# Mutating a nanobody against bacterial ferredoxin

The target was a bacterial ferredoxin.

Target sequence: MRLTVNLRTCLRSGQCTYMHPRLFREGEDGFPVVLVEHPEGELLQEAQEAAELCPSSSIQLLEENAAG

Starting nanobody (both chains numbered sequentially, without antibody conventions): QVQLQESGGGLVQAGESLRLSCAASGGTSSIVLMGWFRQAPGKEREFVASIIVKYGYPYAMDFVKGRFTISRDNSKNTLYLQMNSLKPEDTAVYYCAARLRGEYYYDGYENYYWGQGTQVTVSS

Structure prediction before any mutation:
């Protein structure tokens, strides 16, 4: 799973950086910066919560192709 | 199935207040986020405010910050929008919206369930 932010739709609310400081920090332009691009275990659960709580659905978890 | 019903809209003068209510029923234990949107004639629907159900954490857009307050009564599954210092540009149909757990795979506003809307008209 790859954690990303859709910058076209992001409201720059600061919610994700406030609620999930292990996954995001605020960039200089007010957009979140992803700190953990490939969250696993507990961090994956937190990333899923961040995605479902984003008002504009700008936080996304993308499935990656695995070998196999 | 989650159902949302708004109430409290009406016609008011500029500077007055209104409180909108949204009663949620059916399957409400799966709701993780609730919010208010609005749509003025000829314009696209726009996000106004949201509240995270689990934490009670509110967020409101800058264009209503300080005038509108979102809140929720957990015991009644009812969402509120207190609108103070209303302006003619606040005239719109206001929609209650709910996000269910696990509903984050789509972009934008497709991840919400919607109420029918309530008209707010602010005259000068």

Every structure and outcome below is a model's prediction, untested by experiment.

## 1. p.Asp107Pro

The binder's Asp107, in CDR3, hydrogen-bonded to Gln60 on a target strand. Mutant p.Asp107Pro was predicted to bind on par with the starting design, which remained the running best. Proline only grazed target Ser57 and Gln60, suggesting that the bond was dispensable.

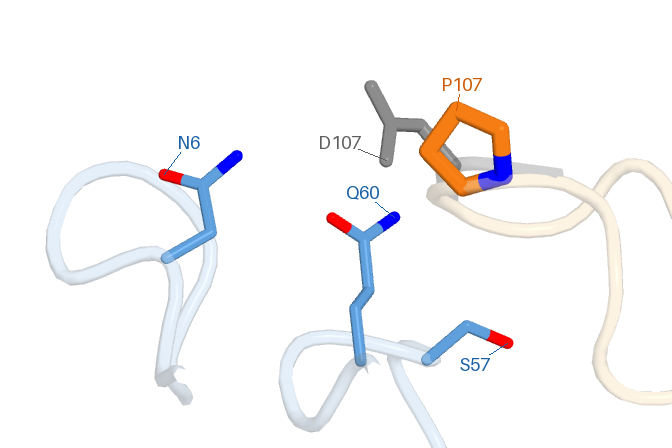
Mutation p.Asp107Pro near target Asn6, Ser57 and Gln60, with the old side chain gray, the new one orange and target residues blue. In every panel, a dashed line is a polar contact in that particular model; the text follows the consensus of the predictions, so the two can differ.

## 2. p.Arg99Val

Arg99, in the binder's CDR3, hydrogen-bonded to target Ser57 and the backbone of target Glu52 and Cys54. When p.Arg99Val was modeled, the complex was greatly destabilized. The mutant could not be placed reliably, probably because a short, nonpolar side chain cannot supply those bonds.

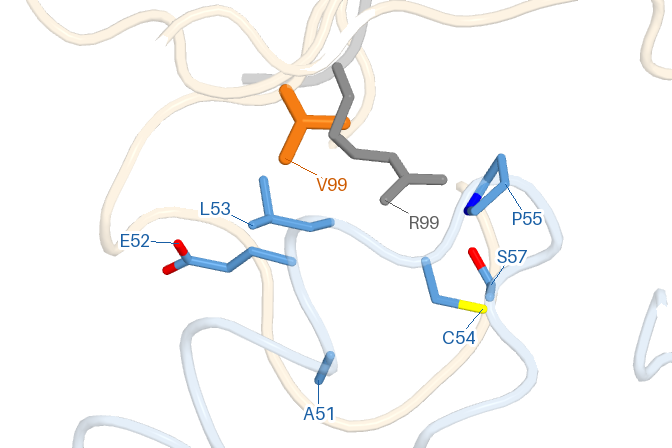
Mutation p.Arg99Val beside target Glu52, Cys54 and Ser57.

## 3. p.Gly108His

The backbone of binder Gly108, in CDR3, hydrogen-bonded to target Ser56 and Ser57. According to the model, p.Gly108His likely had little effect on binding. Histidine kept the Ser57 bond and met target Thr9, while the bonds to target Ser56 and, from binder Asp107, to target Gln60 disappeared. Gains and losses may have canceled.

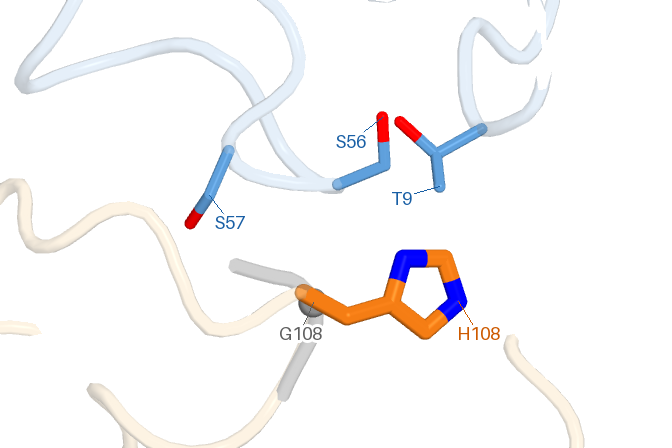
Mutation p.Gly108His with target Thr9, Ser56 and Ser57.

## 4. p.Ile52Arg

Binder Ile52, in CDR2, rested against the target's helical residues Gln15 and Leu53. The predicted outcome for p.Ile52Arg, compared with the running best, was a loss. No dependable binding arrangement emerged. A long, charged side chain plausibly suited this partly hydrophobic patch poorly.

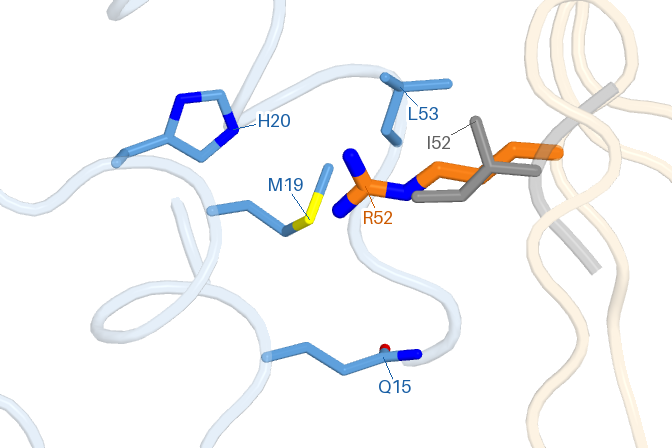
Mutation p.Ile52Arg near target Gln15, Met19 and Leu53.

## 5. p.Tyr59His

The binder's Tyr59, in CDR2, lay against Ser13 in a target loop. Of the running best and the p.Tyr59His mutant, the better predicted binder was the running best. Histidine still touched Ser13, so the contacts did not explain the drop, though a smaller, more polar ring may cover that loop less well.

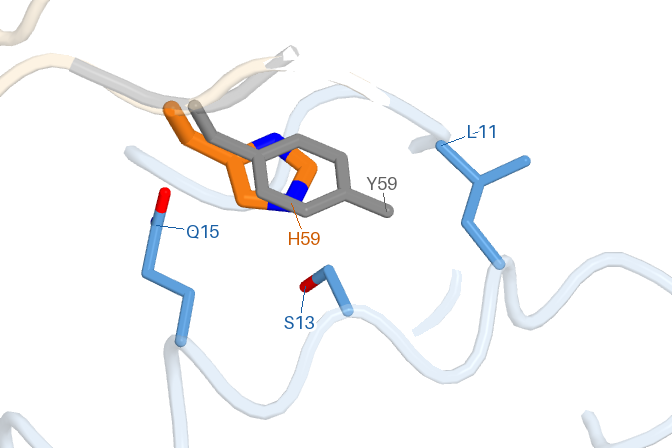
Mutation p.Tyr59His alongside target Leu11, Ser13 and Gln15.

## 6. p.Tyr112Leu

Tyr112, in the binder's CDR3, leaned on target Pro55 and hydrogen-bonded to its backbone. With p.Tyr112Leu, the nanobody was expected to bind less readily. Leucine made no lasting contact, and binder Tyr57 left target Met19, although binder Arg99 gained contact with target Glu52. Hydrophobicity alone apparently could not replace tyrosine's reach and hydroxyl.

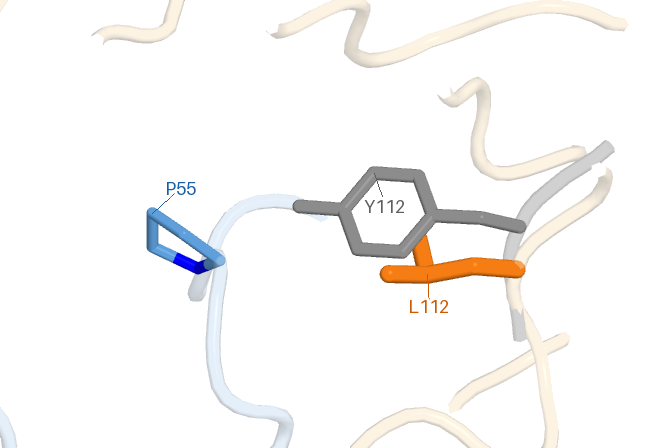
Mutation p.Tyr112Leu next to target Pro55.

## 7. p.Ser50Arg

Binder Ser50, in CDR2, also sat against target Pro55. Mutant p.Ser50Arg was predicted to bind more loosely than the running best. Its position on the target was uncertain; arginine may have been too bulky for the space serine occupied.

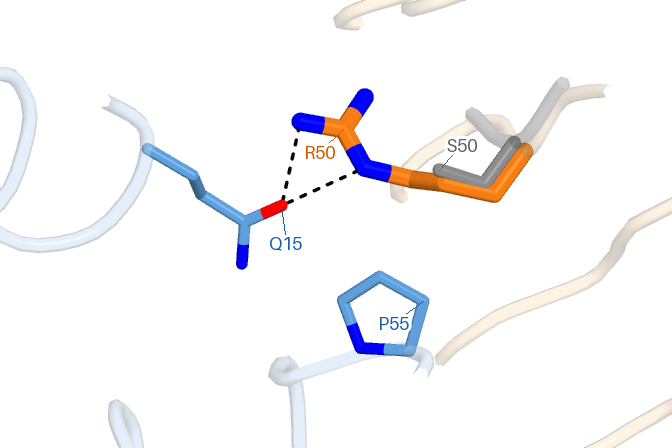
Mutation p.Ser50Arg near target Gln15 and Pro55.

## 8. p.Leu33Pro

The binder's Leu33, in CDR1, made hydrophobic contact with target Leu53. When p.Leu33Pro was modeled, the complex was destabilized, and no convincing arrangement was found. Proline shortens the side chain and constrains the backbone, either of which could have spoiled the fit.

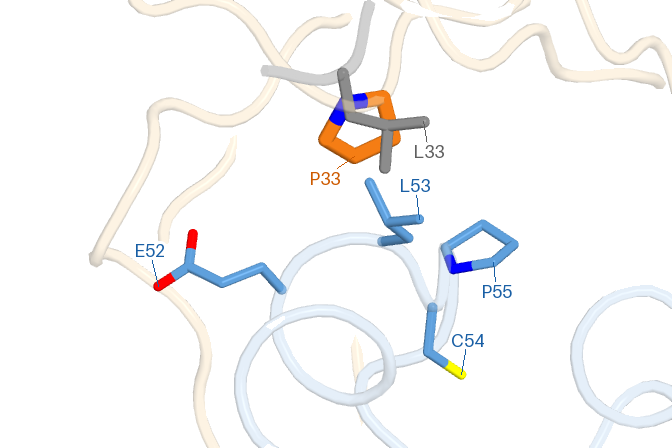
Mutation p.Leu33Pro facing target Glu52, Leu53, Cys54 and Pro55.

## 9. p.Gly102Arg

Binder Gly102, in CDR3, hydrogen-bonded through its backbone to target Glu52. By the model's account, p.Gly102Arg likely diminished binding. That bond survived, and binder Arg99 and Tyr106 gained contacts with target Glu52 and Glu63, respectively. However, binder Tyr104 lost target Ala51 and Glu52, and binder Tyr57 lost target Met19. Adding a large side chain seemingly shifted the surrounding interface.

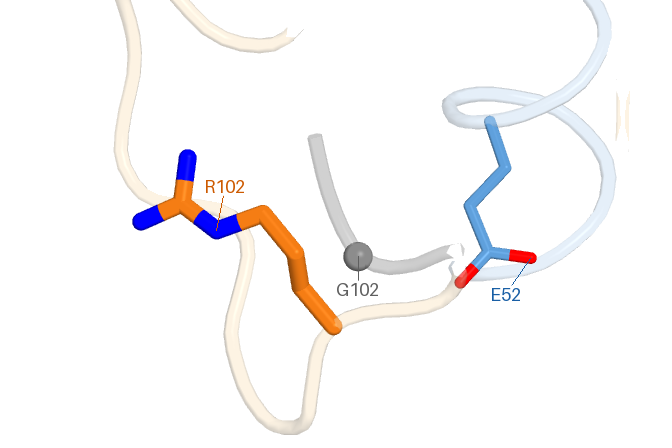
Mutation p.Gly102Arg beside target Glu52.

## 10. p.Arg99Phe

This mutation replaced the binder arginine that bonded to target Glu52, Cys54 and Ser57. Against the running best, the computed outcome for p.Arg99Phe was a large loss, with no trustworthy placement. Phenylalanine is much bigger than valine yet fared similarly, pointing to a need for hydrogen-bond donors that bulk could not meet.

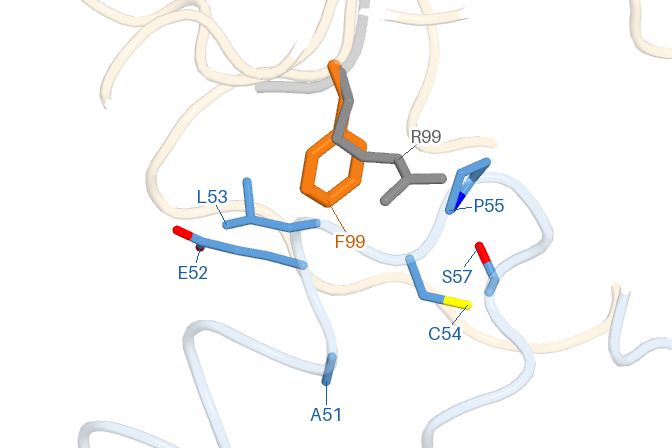
Mutation p.Arg99Phe, laid onto the earlier design's pose, with target Glu52, Cys54 and Ser57.

## 11. p.Tyr112Lys

Here lysine replaced the binder tyrosine that touched and bonded to target Pro55. Between the running best and p.Tyr112Lys, the prediction favored the running best. Lysine found no stable partner. Binder Ile52 reached target Met19 as binder Tyr57 lost it, and binder Tyr104 lost target Gln48 and Ala51. A flexible donor seemed a poor substitute for a hydroxyl held on a rigid ring.

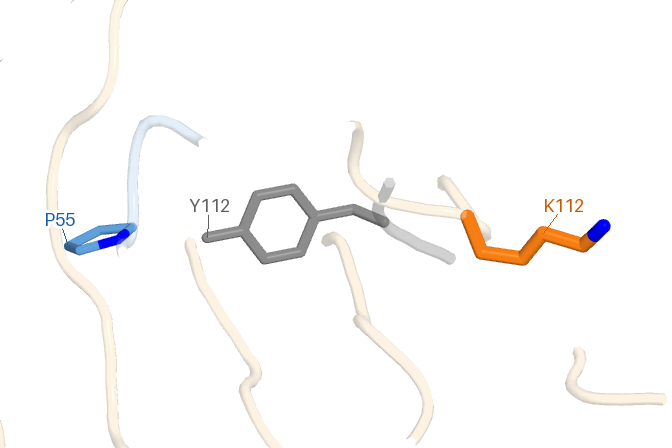
Mutation p.Tyr112Lys next to target Pro55.

## 12. p.Tyr59Phe, p.Arg99Lys and p.Asp107Pro

In the binder, Tyr59 touched target Ser13, Arg99 bonded to target Glu52, Cys54 and Ser57, and Asp107 bonded to target Gln60. With p.Tyr59Phe, p.Arg99Lys and p.Asp107Pro together, the nanobody was predicted to bind more readily, and this mutant became the running best.

Binder Phe59 touched target Leu11 as well as Ser13, Lys99 kept arginine's hydrogen-bond partners, and Pro107 only brushed the target. Binder Leu33 also gained target Pro55. Extra hydrophobic contact with the polar bonds at position 99 intact could explain the gain, but no single mutation could be credited, and p.Asp107Pro alone had been neutral.

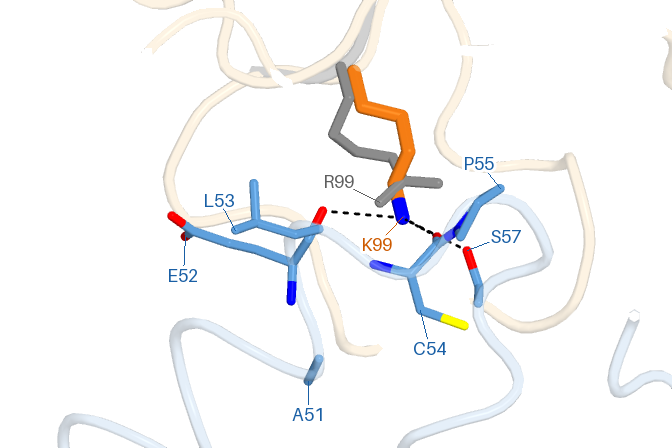
Mutation p.Arg99Lys with target Glu52, Cys54 and Ser57.

## 13. p.Tyr104Leu

Binder Tyr104, in CDR3, lay across target Gln48, Ala51 and Glu52. Mutant p.Tyr104Leu was predicted to bind about as tightly as the running best, which stayed in place. Leucine touched the same residues, so the aromatic ring appeared unnecessary.

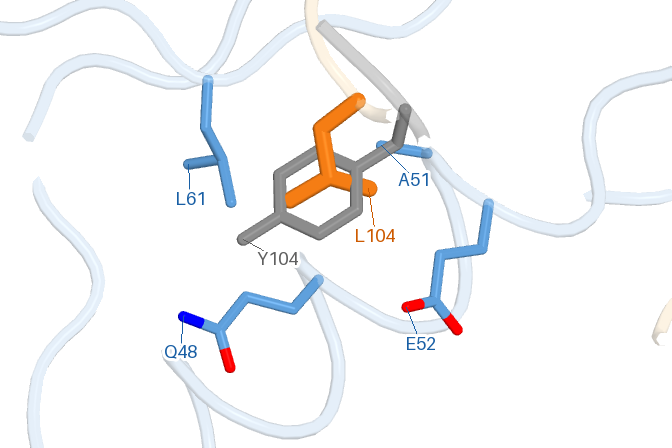
Mutation p.Tyr104Leu against target Gln48, Ala51 and Glu52.

## 14. p.Leu33Tyr, p.Ser50Phe and p.Gly108Gln

Binder Leu33 now rested on target Pro55, binder Ser50 skimmed that proline, and binder Gly108 bonded through its backbone to target Ser57. When p.Leu33Tyr, p.Ser50Phe and p.Gly108Gln were modeled together, the complex was severely destabilized. The mutant had no reliable placement. New aromatic rings may have crowded target Pro55, though the mutations' effects could not be separated.

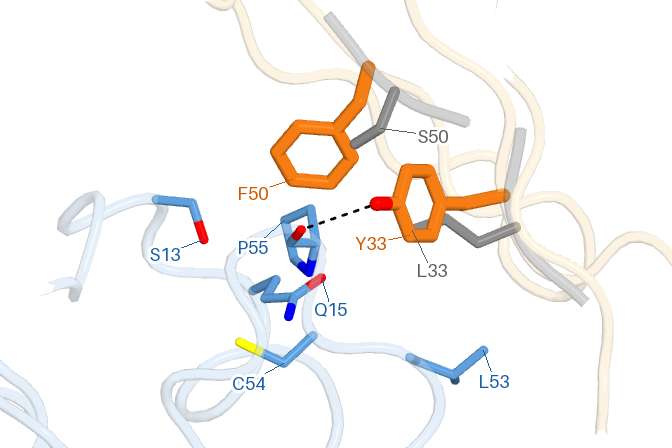
Mutations p.Leu33Tyr and p.Ser50Phe around target Leu53, Cys54 and Pro55.

## 15. p.Tyr112Ser

The binder's Tyr112 still touched target Pro55 and bonded to its backbone. The model indicated that p.Tyr112Ser likely diminished binding sharply, and it left the complex's geometry in doubt. Serine retains a hydroxyl but probably could neither carry it far enough nor cover the proline.

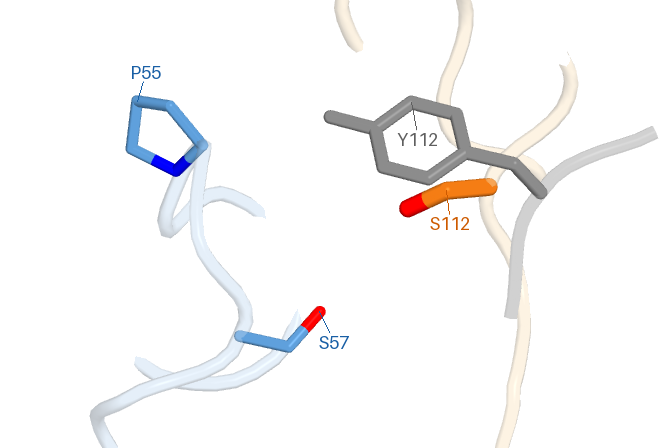
Mutation p.Tyr112Ser near target Pro55 and Ser57.

## 16. p.Tyr104Ser

Binder Tyr104 remained against target Gln48, Ala51 and Glu52. The predicted outcome for p.Tyr104Ser was a gain over the running best, and the mutation was carried forward.

Serine itself held no consistent contact. Elsewhere, binder Tyr55 gained target Leu53 and binder Pro107 settled against target Gln60, while binder Gly108 lost its bond to target Ser57. Since leucine had been neutral, a much smaller side chain may have let the nanobody seat better, but the contacts gave no firm explanation.

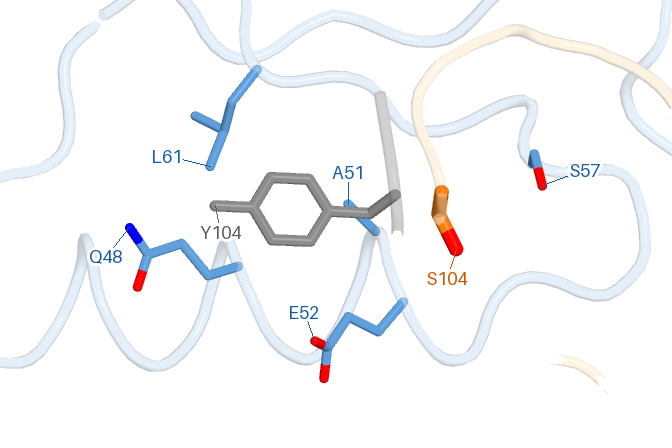
Mutation p.Tyr104Ser near target Gln48, Ala51, Glu52 and Ser57.

## 17. p.Tyr57Phe

The binder's Tyr57, in CDR2, lay along the target's helical residues Gln15, Tyr18 and Met19. Of the running best and the p.Tyr57Phe mutant, neither was predicted to bind better, so tyrosine stayed. Phenylalanine preserved those contacts, although binder Asn111 lost its bond to target Ser57. The ring seemed to do most of the work.

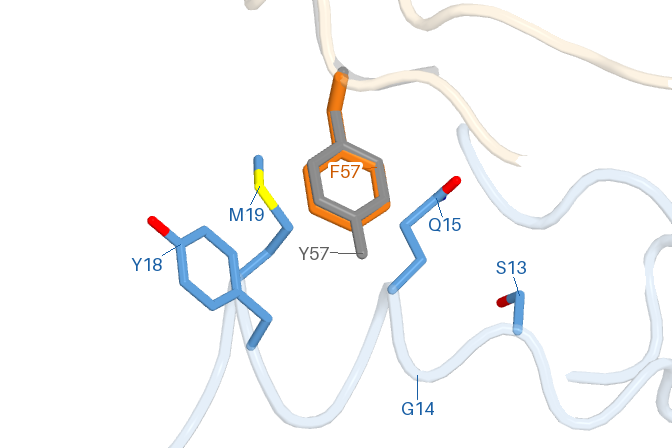
Mutation p.Tyr57Phe along target Gln15, Tyr18 and Met19.

## 18. p.Leu33Arg, p.Tyr55Trp and p.Gly108Met

Binder Leu33 touched target Pro55, and binder Gly108 shared a backbone hydrogen bond with target Ser56. Binder Tyr55, in CDR2, contacted target Met19, Glu49 and Leu53 and bonded to Glu49. With p.Leu33Arg, p.Tyr55Trp and p.Gly108Met, the nanobody was expected to bind far less readily. No credible arrangement emerged. Added bulk, a charge beside target Pro55 or removal of the tyrosine hydroxyl could each have contributed.

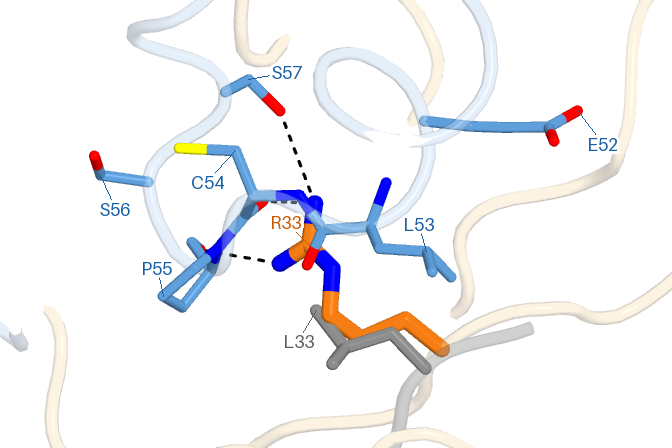
Mutation p.Leu33Arg facing target Leu53, Cys54, Pro55 and Ser56.

## 19. p.Ile52Leu

Binder Ile52 still sat against target Gln15 and Leu53. Mutant p.Ile52Leu was predicted to bind more tightly and became the running best.

Leucine kept both contacts and added target Met19. Binder Tyr57 gained contact with target Gly14 and a bond to the target Ser13 backbone, and binder Ser104 bonded to target Ser57. Meanwhile, binder Ser50 lost target Pro55 and binder Asn111 lost its bond to target Ser57. Unlike arginine, leucine kept the site nonpolar, and its branch point, farther from the backbone than isoleucine's, probably fitted the patch better.

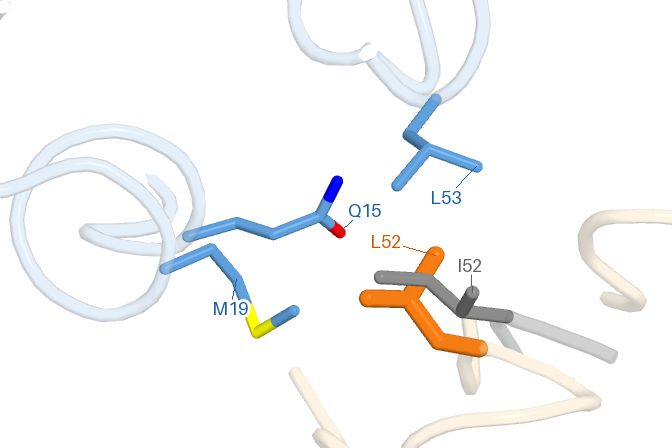
Mutation p.Ile52Leu among target Gln15, Met19 and Leu53.

## The final design

The best design overall carried p.Ile52Leu, p.Tyr59Phe, p.Arg99Lys, p.Tyr104Ser and p.Asp107Pro. It was predicted to bind far better than the starting nanobody, with a confidently modeled interface.

Final sequence: QVQLQESGGGLVQAGESLRLSCAASGGTSSIVLMGWFRQAPGKEREFVASILVKYGYPFAMDFVKGRFTISRDNSKNTLYLQMNSLKPEDTAVYYCAAKLRGESYYPGYENYYWGQGTQVTVSS

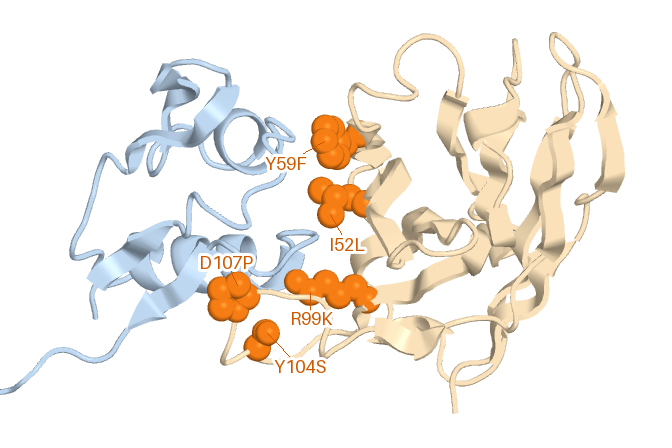
The whole final complex, with the target pale blue, the binder pale orange and side chains that differ from the start as orange spheres.

## What this target wants from a binder

The predictions favored a long, positively charged hydrogen-bond donor at binder position 99, arginine or lysine, reaching target Ser57 and the backbone of target Glu52 and Cys54. They also favored tyrosine at binder position 112, bonded to the target Pro55 backbone. Nonpolar residues at 99 and serine at 112 gave the largest predicted losses among single mutations.

Across the target's helical surface, the preferred binder residues were leucine at 52, against target Gln15, Met19 and Leu53, and an aromatic ring at 57, along target Gln15 and Tyr18. Binder Tyr55 supplied a bond to target Glu49 but was never varied alone. Near target Leu11 and Ser13, tyrosine or phenylalanine looked suitable at binder position 59, whereas histidine was disfavored.

Around target Pro55, the predictions supported keeping binder Leu33 and a small residue at 50. In CDR3, they favored glycine over arginine at 102 and serine over tyrosine at 104, while position 107 accepted proline and position 108, with glycine retained, had tolerated histidine. The changes to avoid were arginine at binder positions 50, 52 or 102, proline at 33, and several enlargements at once around the target's Pro55 loop.